Q: The target is a type II toxin-antitoxin system mRNA interferase toxin of the RelE/StbE family, from the Parcubacteria group.

Its sequence is: MKVFFHKHFRKRFAKLPSKIKDKFDIQLELFYKNLHDERLNNHELHGKYINHRSINVTGDIRAVYRKTDTVMGSVLFVDIGTHPELYS

The starting nanobody, numbered sequentially, is: EVQLVESGGGLVQPGGSLRLSCAASGFNFQRYSYSWVRQAPGKGLEWIGRISLAGYTKYNPSLKSLVTISRDNSKNTLYLQMNSLRAEDTATYYCARTEAPTGAMDYWGQGTTVTVSS

Predicted complex (target, then binder):
């Protein structure tokens, strides 16, 4: 499985506190090992983010991704933030 | 078999720049963090910096303005860009695979030597 990051994700991620960046690193490691790990809270999104999924980073911070149409089921992280920031 | 191989070392003049490479094989490169570490002759190990799975970097504060770490997951390669080199940057440079978030280094390369001399 390959993981890619959209420009928008990278821009928002760069502005996050280092502690939150470290938390995402932990969650990304879990994602690589088993994307169904319950600590991820990996689930489908609807509406604005139809065909996207969310994983938890902290209690407040979520990362949003989608599958790409590439061979091997690659994923693209498109956004990261709190619920209000993602659904504004 | 896990392998990390540094390259790009050599003789360089003061004020010059150099990019080191660390080629990885035998494991899934993108699943790990990586560190660069150096050892000057007769000195202990000095940590240069680290790059995370997501590409987030941390640097030794004393070297932060002189170095840049990057990774190319499509080429299984880690890079160290060094600028404004000084005689004190003469060292053997190692790349190491690290576990997030602890920074523990479980596999090391054999090193590449950089000599900064006029």
């Amino acid at each position: 499985m390959k993981v890619f990051f959209h420009k928008h994700f990278r821009k928002r991620f760069a502005k996050l506190p280092s502690k939150i960046k470290d938390k995402f690193d932990i969650q990304l490691e879990l994602f690589y090992k088993n994307l169904h790990d319950e600590r991820l809270n990996n689930h489908e999104l609807h509406g604005k983010y139809i065909n996207h999924r969310s994983i938890n980073v902290t209690g407040d911070i979520r990362a949003v991704y989608r599958k790409t149409d590439t061979v091997m089921g690659s994923v693209l992280f498109v956004d990261i933030g709190t619920h209000p920031e993602l659904y504004s | 078999e896990v392998q990390l191989v540094e390259s790009g070392g050599g003789l360089v003049q003061p004020g010059g720049s150099l990019r080191l490479s660390c080629a990885a094989s035998g494991f899934n490169f993108q699943r790990y963090s990586y560190s660069w570490v150096r050892q000057a002759p007769g000195k202990g190990l000095e940590w240069i910096g680290r790059i995370s799975l997501a590409g987030y970097t941390k640097y030794n504060p004393s070297l932060k303005s002189l170095v840049t770490i990057s990774r190319d997951n499509s080429k299984n390669t880690l890079y160290l860009q060094m600028n404004s080199l000084r005689a004190e940057d003469t060292a053997t440079y190692y790349c190491a695979r690290t576990e997030a978030p602890t920074g523990a280094m479980d596999y090391w390369g054999q090193g590449t030597t950089v000599t900064v001399s006029s």

A: All structures and binding outcomes here are computed predictions, with no measurements behind them.

Q: Binder serine 52 to histidine: keep or toss, binding-wise?

A: Toss; predicted binding worsens. The binder cannot be placed reliably on the target with either residue at this CDR2 position, so contacts offer no explanation.

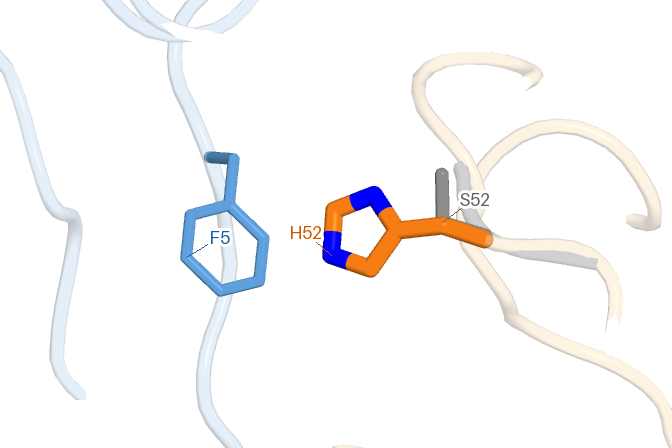
Serine 52 (gray) to histidine (orange) near target Phe5 (blue), with the old binder laid onto the new pose. Only one of the repeated predictions is pictured each time, with dashes for its possible hydrogen bonds; only those that persist from model to model count as bonds in the text.

Q: Does alanine 54 to phenylalanine, also in CDR2, make the binder–target association less stable?

A: Yes, the modelled association becomes less stable. Again neither design has a trustworthy pose to interpret, and the starting sequence remains the current lead.

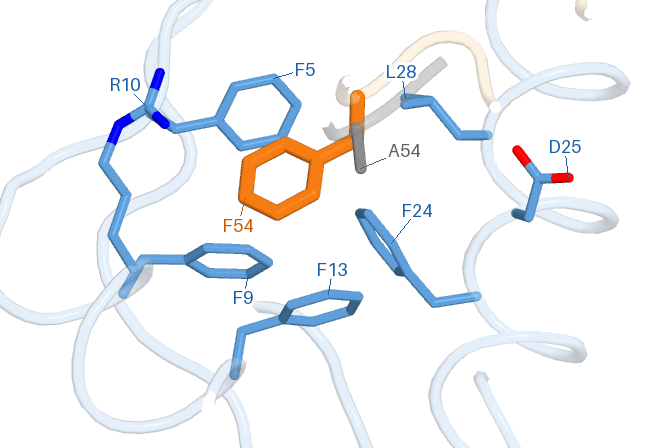
Alanine 54 to phenylalanine, with target residues including Phe5, Phe13 and Phe24.

Q: If proline 101 to alanine were the only difference from the current lead, would binding remain the same?

A: No, it is predicted to increase. A credible pose now emerges, with Ala101 of CDR3 resting against target Ile26. Proline restricts the backbone and lacks an amide hydrogen, so replacing it may let the loop fit the target's helix. This design becomes the current lead.

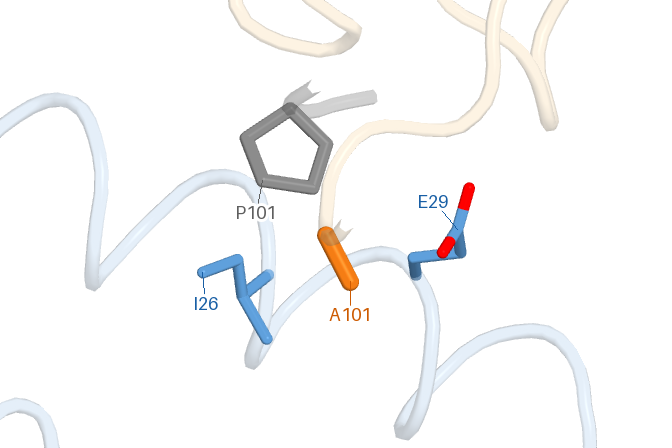
Proline 101 to alanine, beside target Ile26 and Glu29.

Q: Arginine 31 to serine with tyrosine 56 to phenylalanine: keep or toss?

A: Either. Predicted binding is essentially unaffected, so the current lead stands. In CDR1, Ser31 lies against target Tyr32 as arginine does. In CDR2, Phe56 retains target Phe13 but gives up tyrosine's contacts with target Ser18 and Lys21. Binder Lys58 gains a hydrogen bond to that serine, which may compensate.

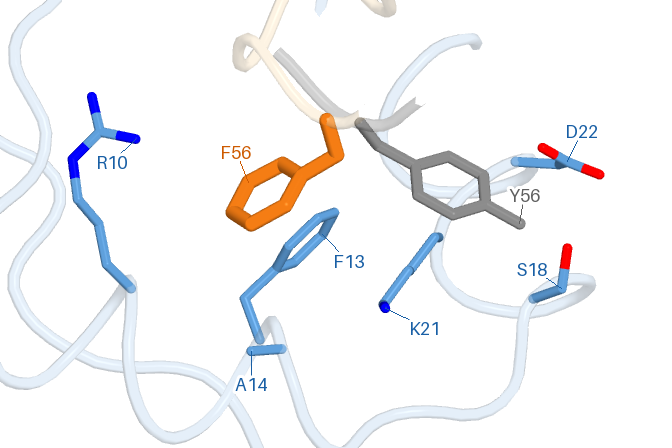
Tyrosine 56 to phenylalanine, with target residues including Phe13, Ser18 and Lys21.

Q: Does serine 52 to glycine make the association less stable?

A: No, it becomes more stable in the prediction, and the mutation carries forward. Serine sits against target Asp25, whereas glycine hardly reaches it. Less contact is no obvious advantage, but the extra room or flexibility may help the neighboring CDR2 backbone settle around that aspartate.

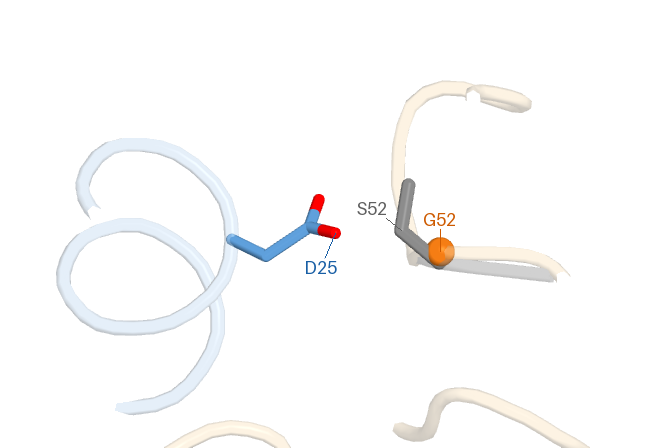
Serine 52 to glycine, next to target Asp25.

Q: With alanine 54 to arginine as the only change, would binding remain the same?

A: No, predicted binding falls sharply. Alanine nestles among target Phe5, Phe13 and Phe24 while its backbone hydrogen-bonds to target Asp25. Arginine still meets the rings, but that bond disappears, and binder Tyr56 loses target Phe13. A long, charged side chain probably fits this hydrophobic patch poorly and displaces the loop.

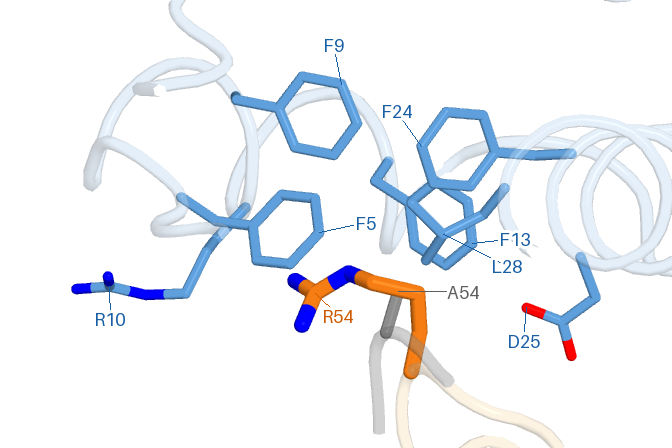
Alanine 54 to arginine, among target Phe5, Phe13, Phe24 and Asp25.

Q: Glutamate 99 to leucine, in CDR3: keep or toss?

A: Keep; predicted binding improves, and Leu99 joins the current lead. Both residues only graze target Glu29, and binder Ala101 loses its contact with target Ile26, so contacts don't explain the gain. A nonpolar side chain may suit this spot better, while also removing a negative charge near an acidic surface.

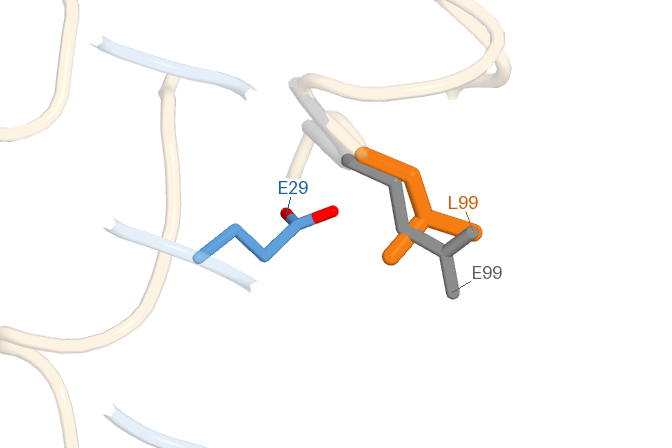
Glutamate 99 to leucine, near target Glu29.

Q: Do glutamine 30 to asparagine and glycine 52 to asparagine together make the association less stable?

A: Yes, far less stable, by prediction. In the current lead, Gln30 of CDR1 hydrogen-bonds to the backbone of target Met1 and leans on target Tyr32, while Gly52 skims target Asp25. The new design has no dependable pose. Crowding at position 52 is plausible, but neither mutation can be blamed alone.

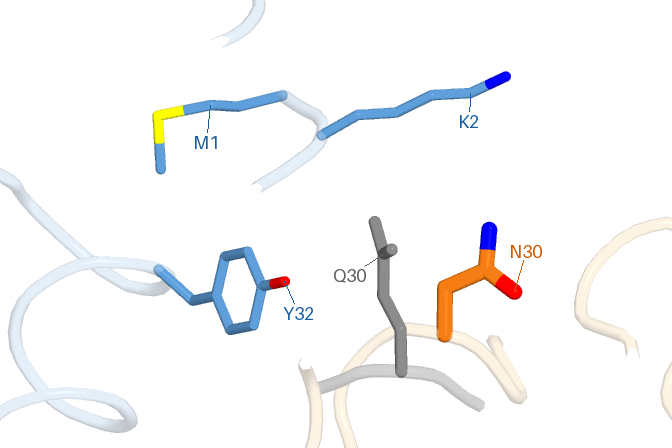
Glutamine 30 to asparagine, with target Met1, Lys2 and Tyr32.

Q: If glutamine 30 to methionine were the only difference, would binding remain the same?

A: Yes, it is expected to stay about the same. Methionine gives up the hydrogen bond to target Met1, retains target Tyr32 and adds contact with target Lys2. That bond seems replaceable, and the current lead is unchanged.

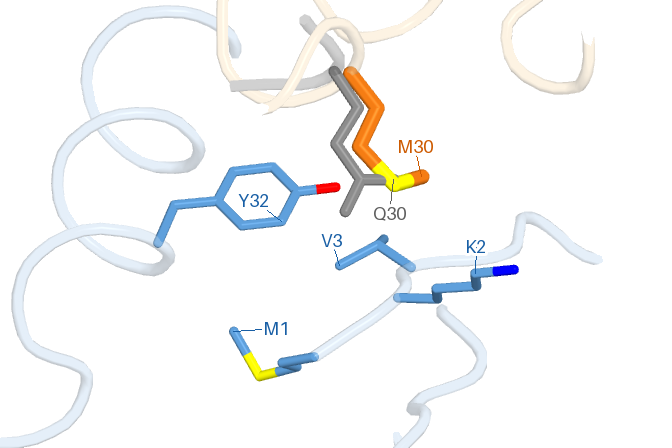
Glutamine 30 to methionine, with target Met1, Lys2, Val3 and Tyr32.

Q: Arginine 31 to tyrosine: keep or toss?

A: Either. Computed binding hardly moves, and Arg31 stays. Both side chains rest on target Tyr32, suggesting that this contact needs no positive charge and gains little from a ring.

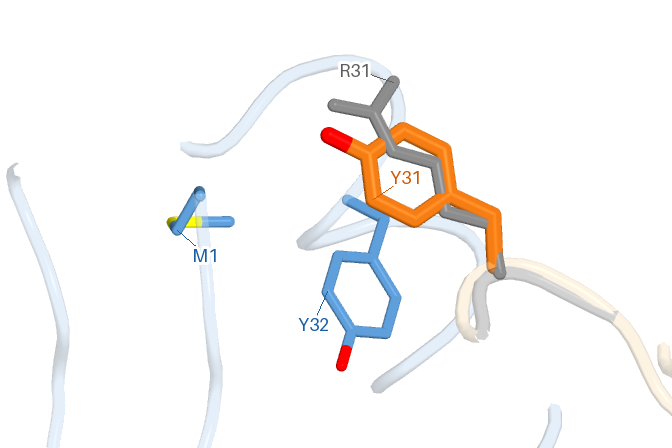
Arginine 31 to tyrosine, beside target Met1 and Tyr32.

Q: Does glutamine 30 to tyrosine make the association less stable?

A: No, modelled stability is about the same. Tyrosine preserves glutamine's hydrogen bond to the target's Met1 backbone and its contact with target Tyr32, and adds packing against target Met1 and Lys2. Covering more of the target's N-terminus apparently brings little, and the mutation is not adopted.

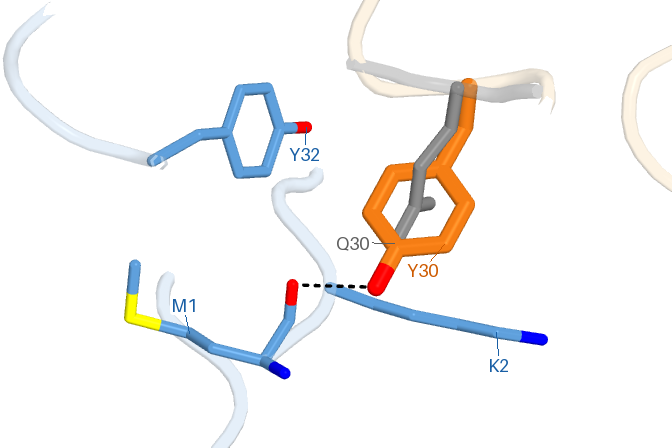
Glutamine 30 to tyrosine, with target Met1, Lys2 and Tyr32.

Q: If arginine 31 to phenylalanine and tyrosine 56 to asparagine were the only differences, would binding remain the same?

A: No, it is predicted to decrease. Binder Phe31 maintains the contact with target Tyr32. Binder Asn56 still touches target Phe13 and Lys21, loses target Ser18 and gains a hydrogen bond to target Asp25. A small amide may be a poor substitute for a broad ring beside that phenylalanine, although the pairing leaves the cause uncertain.

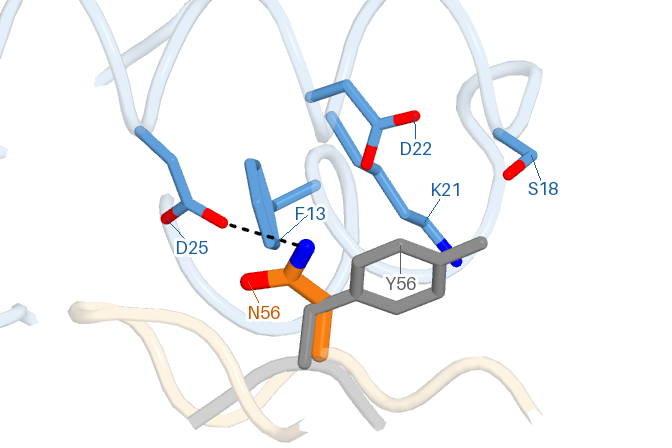
Tyrosine 56 to asparagine, with target residues including Phe13, Lys21 and Asp25.

Q: Alanine 100 to lysine, in CDR3: keep or toss?

A: Toss; predicted binding worsens. Alanine fits against target Asp25, Ile26 and Glu29, with a backbone hydrogen bond to that glutamate. Lysine keeps the bond and forms a salt bridge with target Asp22, but stops packing against the glutamate. Binder Lys58 loses its own bridge to target Asp22, and binder Ala54 its backbone bond to target Asp25. These losses seem to outweigh the gains, which include a hydrogen bond from binder Gln30 to target Tyr32.

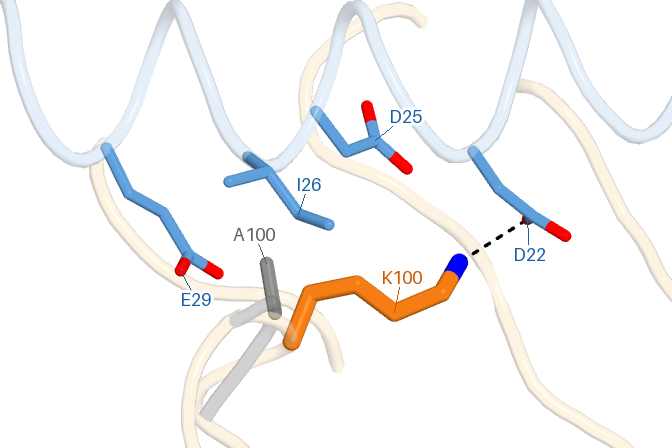
Alanine 100 to lysine, with target Asp22, Asp25, Ile26 and Glu29.

Q: Do glutamine 30 to glutamate and serine 33 to alanine, both in CDR1, make the association less stable?

A: No, the predicted association becomes more stable, and both enter the current lead. Binder Glu30 stays against target Tyr32 but drops the hydrogen bond to target Met1. Position 33 makes no consistent target contact before or after. The contacts don't account for the improvement, and either mutation or both could be responsible.

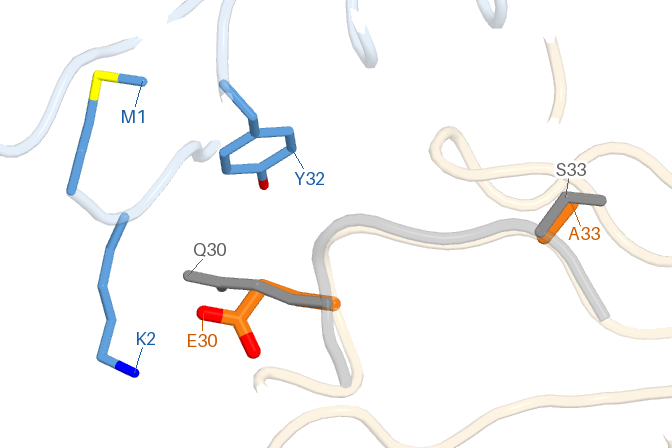
Glutamine 30 to glutamate and serine 33 to alanine, with target Met1, Lys2 and Tyr32.

Q: With only leucine 53 to glycine, in CDR2, would binding remain the same?

A: No, computed binding drops steeply. Leucine spans target Asp25, Leu28, Glu29 and Tyr32, and its backbone hydrogen-bonds to the aspartate. Glycine merely brushes target Phe5, Asp25 and Leu28. Backbone bonds from binder Ala54 to target Asp25 and from binder Ala101 to target Glu29 also vanish, suggesting that leucine's hydrophobic bulk anchors both loops.

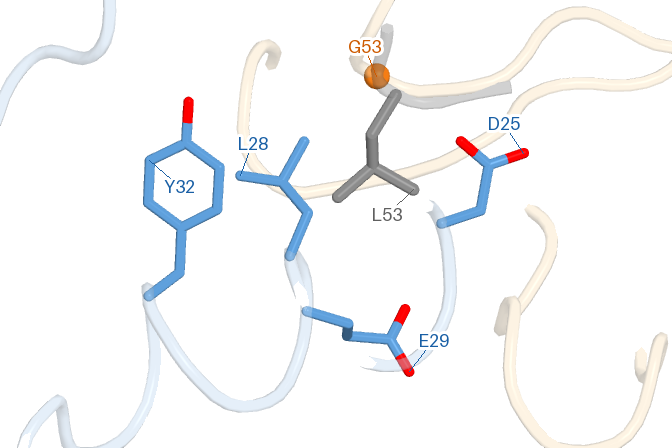
Leucine 53 to glycine, with target Asp25, Leu28, Glu29 and Tyr32.

Q: Leucine 53 to arginine: keep or toss?

A: Toss; predicted binding worsens greatly. Arginine retains leucine's contacts and adds salt bridges to target Asp25 and Glu29. Yet binder Ala54 loses its backbone bond to that aspartate, and binder Ala100 its packing against that glutamate. The site apparently needs a hydrophobic fit that charge pairing cannot replace.

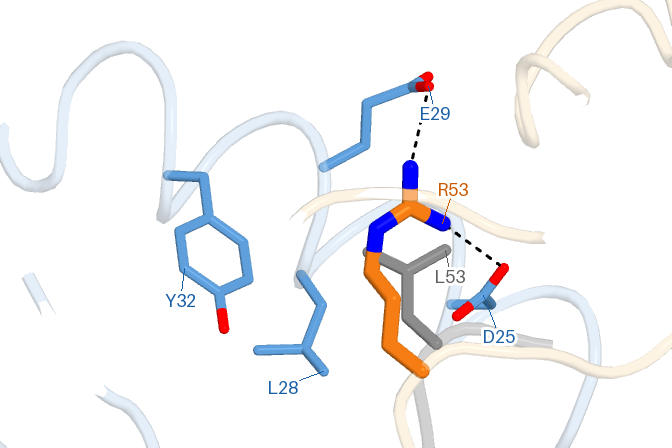
Leucine 53 to arginine, with target Asp25, Leu28, Glu29 and Tyr32.

Q: Does leucine 99 to asparagine make the association less stable?

A: Yes, it becomes less stable in the model. Either residue has only glancing contact with target Glu29, but binder Ala101 loses its backbone hydrogen bond to that glutamate while regaining target Ile26. Since neutral asparagine also trails leucine, charge removal is probably not the whole story; leucine may help shape CDR3.

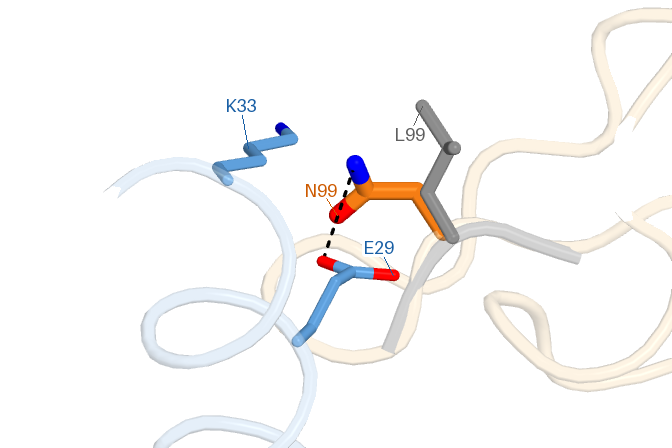
Leucine 99 to asparagine, near target Glu29 and Lys33.

Q: If alanine 100 to tyrosine were the only difference, would binding remain the same?

A: No, a large decrease is predicted. Tyrosine preserves alanine's contacts with target Asp25 and Glu29 and reaches target Asp22 with a hydrogen bond, but loses target Ile26. As with lysine, a big side chain seems ill-suited to a position so close to the helix.

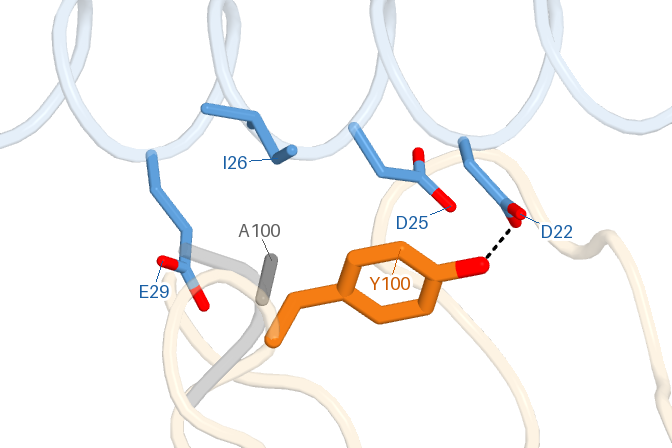
Alanine 100 to tyrosine, with target Asp22, Asp25, Ile26 and Glu29.

Q: Arginine 31 to isoleucine with arginine 50 to isoleucine: keep or toss?

A: Toss; modelled binding worsens. Binder Ile31 still meets target Tyr32. In CDR2, Arg50 lightly touches target Asp22 and Asp25, whereas Ile50 has no lasting target contact. Binder Ala54 also loses target Phe5, and binder Ala100 loses target Ile26. Removing a positive charge near the aspartates may matter, but that mutation is never tested alone.

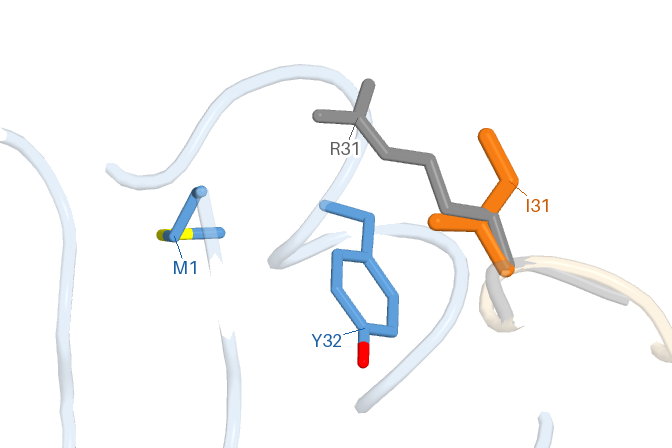
Arginine 31 to isoleucine, beside target Met1 and Tyr32.

Q: Which design comes out best overall?

A: The one combining glutamine 30 to glutamate, serine 33 to alanine, serine 52 to glycine, glutamate 99 to leucine and proline 101 to alanine. It is predicted to bind far better than the start, with a confidently modelled interface.

Its sequence is: EVQLVESGGGLVQPGGSLRLSCAASGFNFERYAYSWVRQAPGKGLEWIGRIGLAGYTKYNPSLKSLVTISRDNSKNTLYLQMNSLRAEDTATYYCARTLAATGAMDYWGQGTTVTVSS

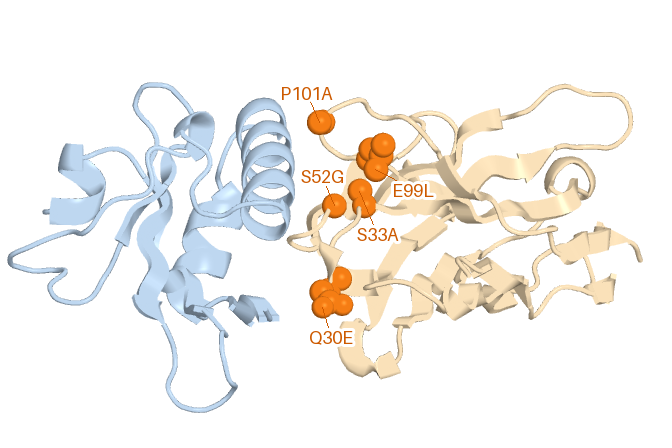
The whole final complex, with the target pale blue, the binder pale orange and side chains that differ from the start as orange spheres.

Q: What does this target want from a binder?

A: The predictions favor close hydrophobic packing, with the binder's backbone supplying hydrogen bonds to the target's acidic helix. In CDR2, that means leucine at 53 against target Leu28 and Tyr32, and a small alanine at 54 among target Phe5, Phe13 and Phe24. Both backbones bond to target Asp25, and that of Ala54 also to target Arg10. An aromatic residue at 56 covers target Phe13, while binder Lys58 pairs with target Asp22. In CDR3, alanines at 100 and 101 present their backbones to target Glu29.

Around this core, the predictions favor glycine at 52 and leucine at 99, despite their slight contact. Binder positions 30 and 31 accept varied side chains against target Tyr32, and the benefit of Glu30 and Ala33 is seen only as a pair. Avoid proline at 101, bulk at 54 or 100, and glycine or arginine at 53. Above all, be wary of adding salt bridges to the target's acidic residues at the expense of existing backbone hydrogen bonds and packing.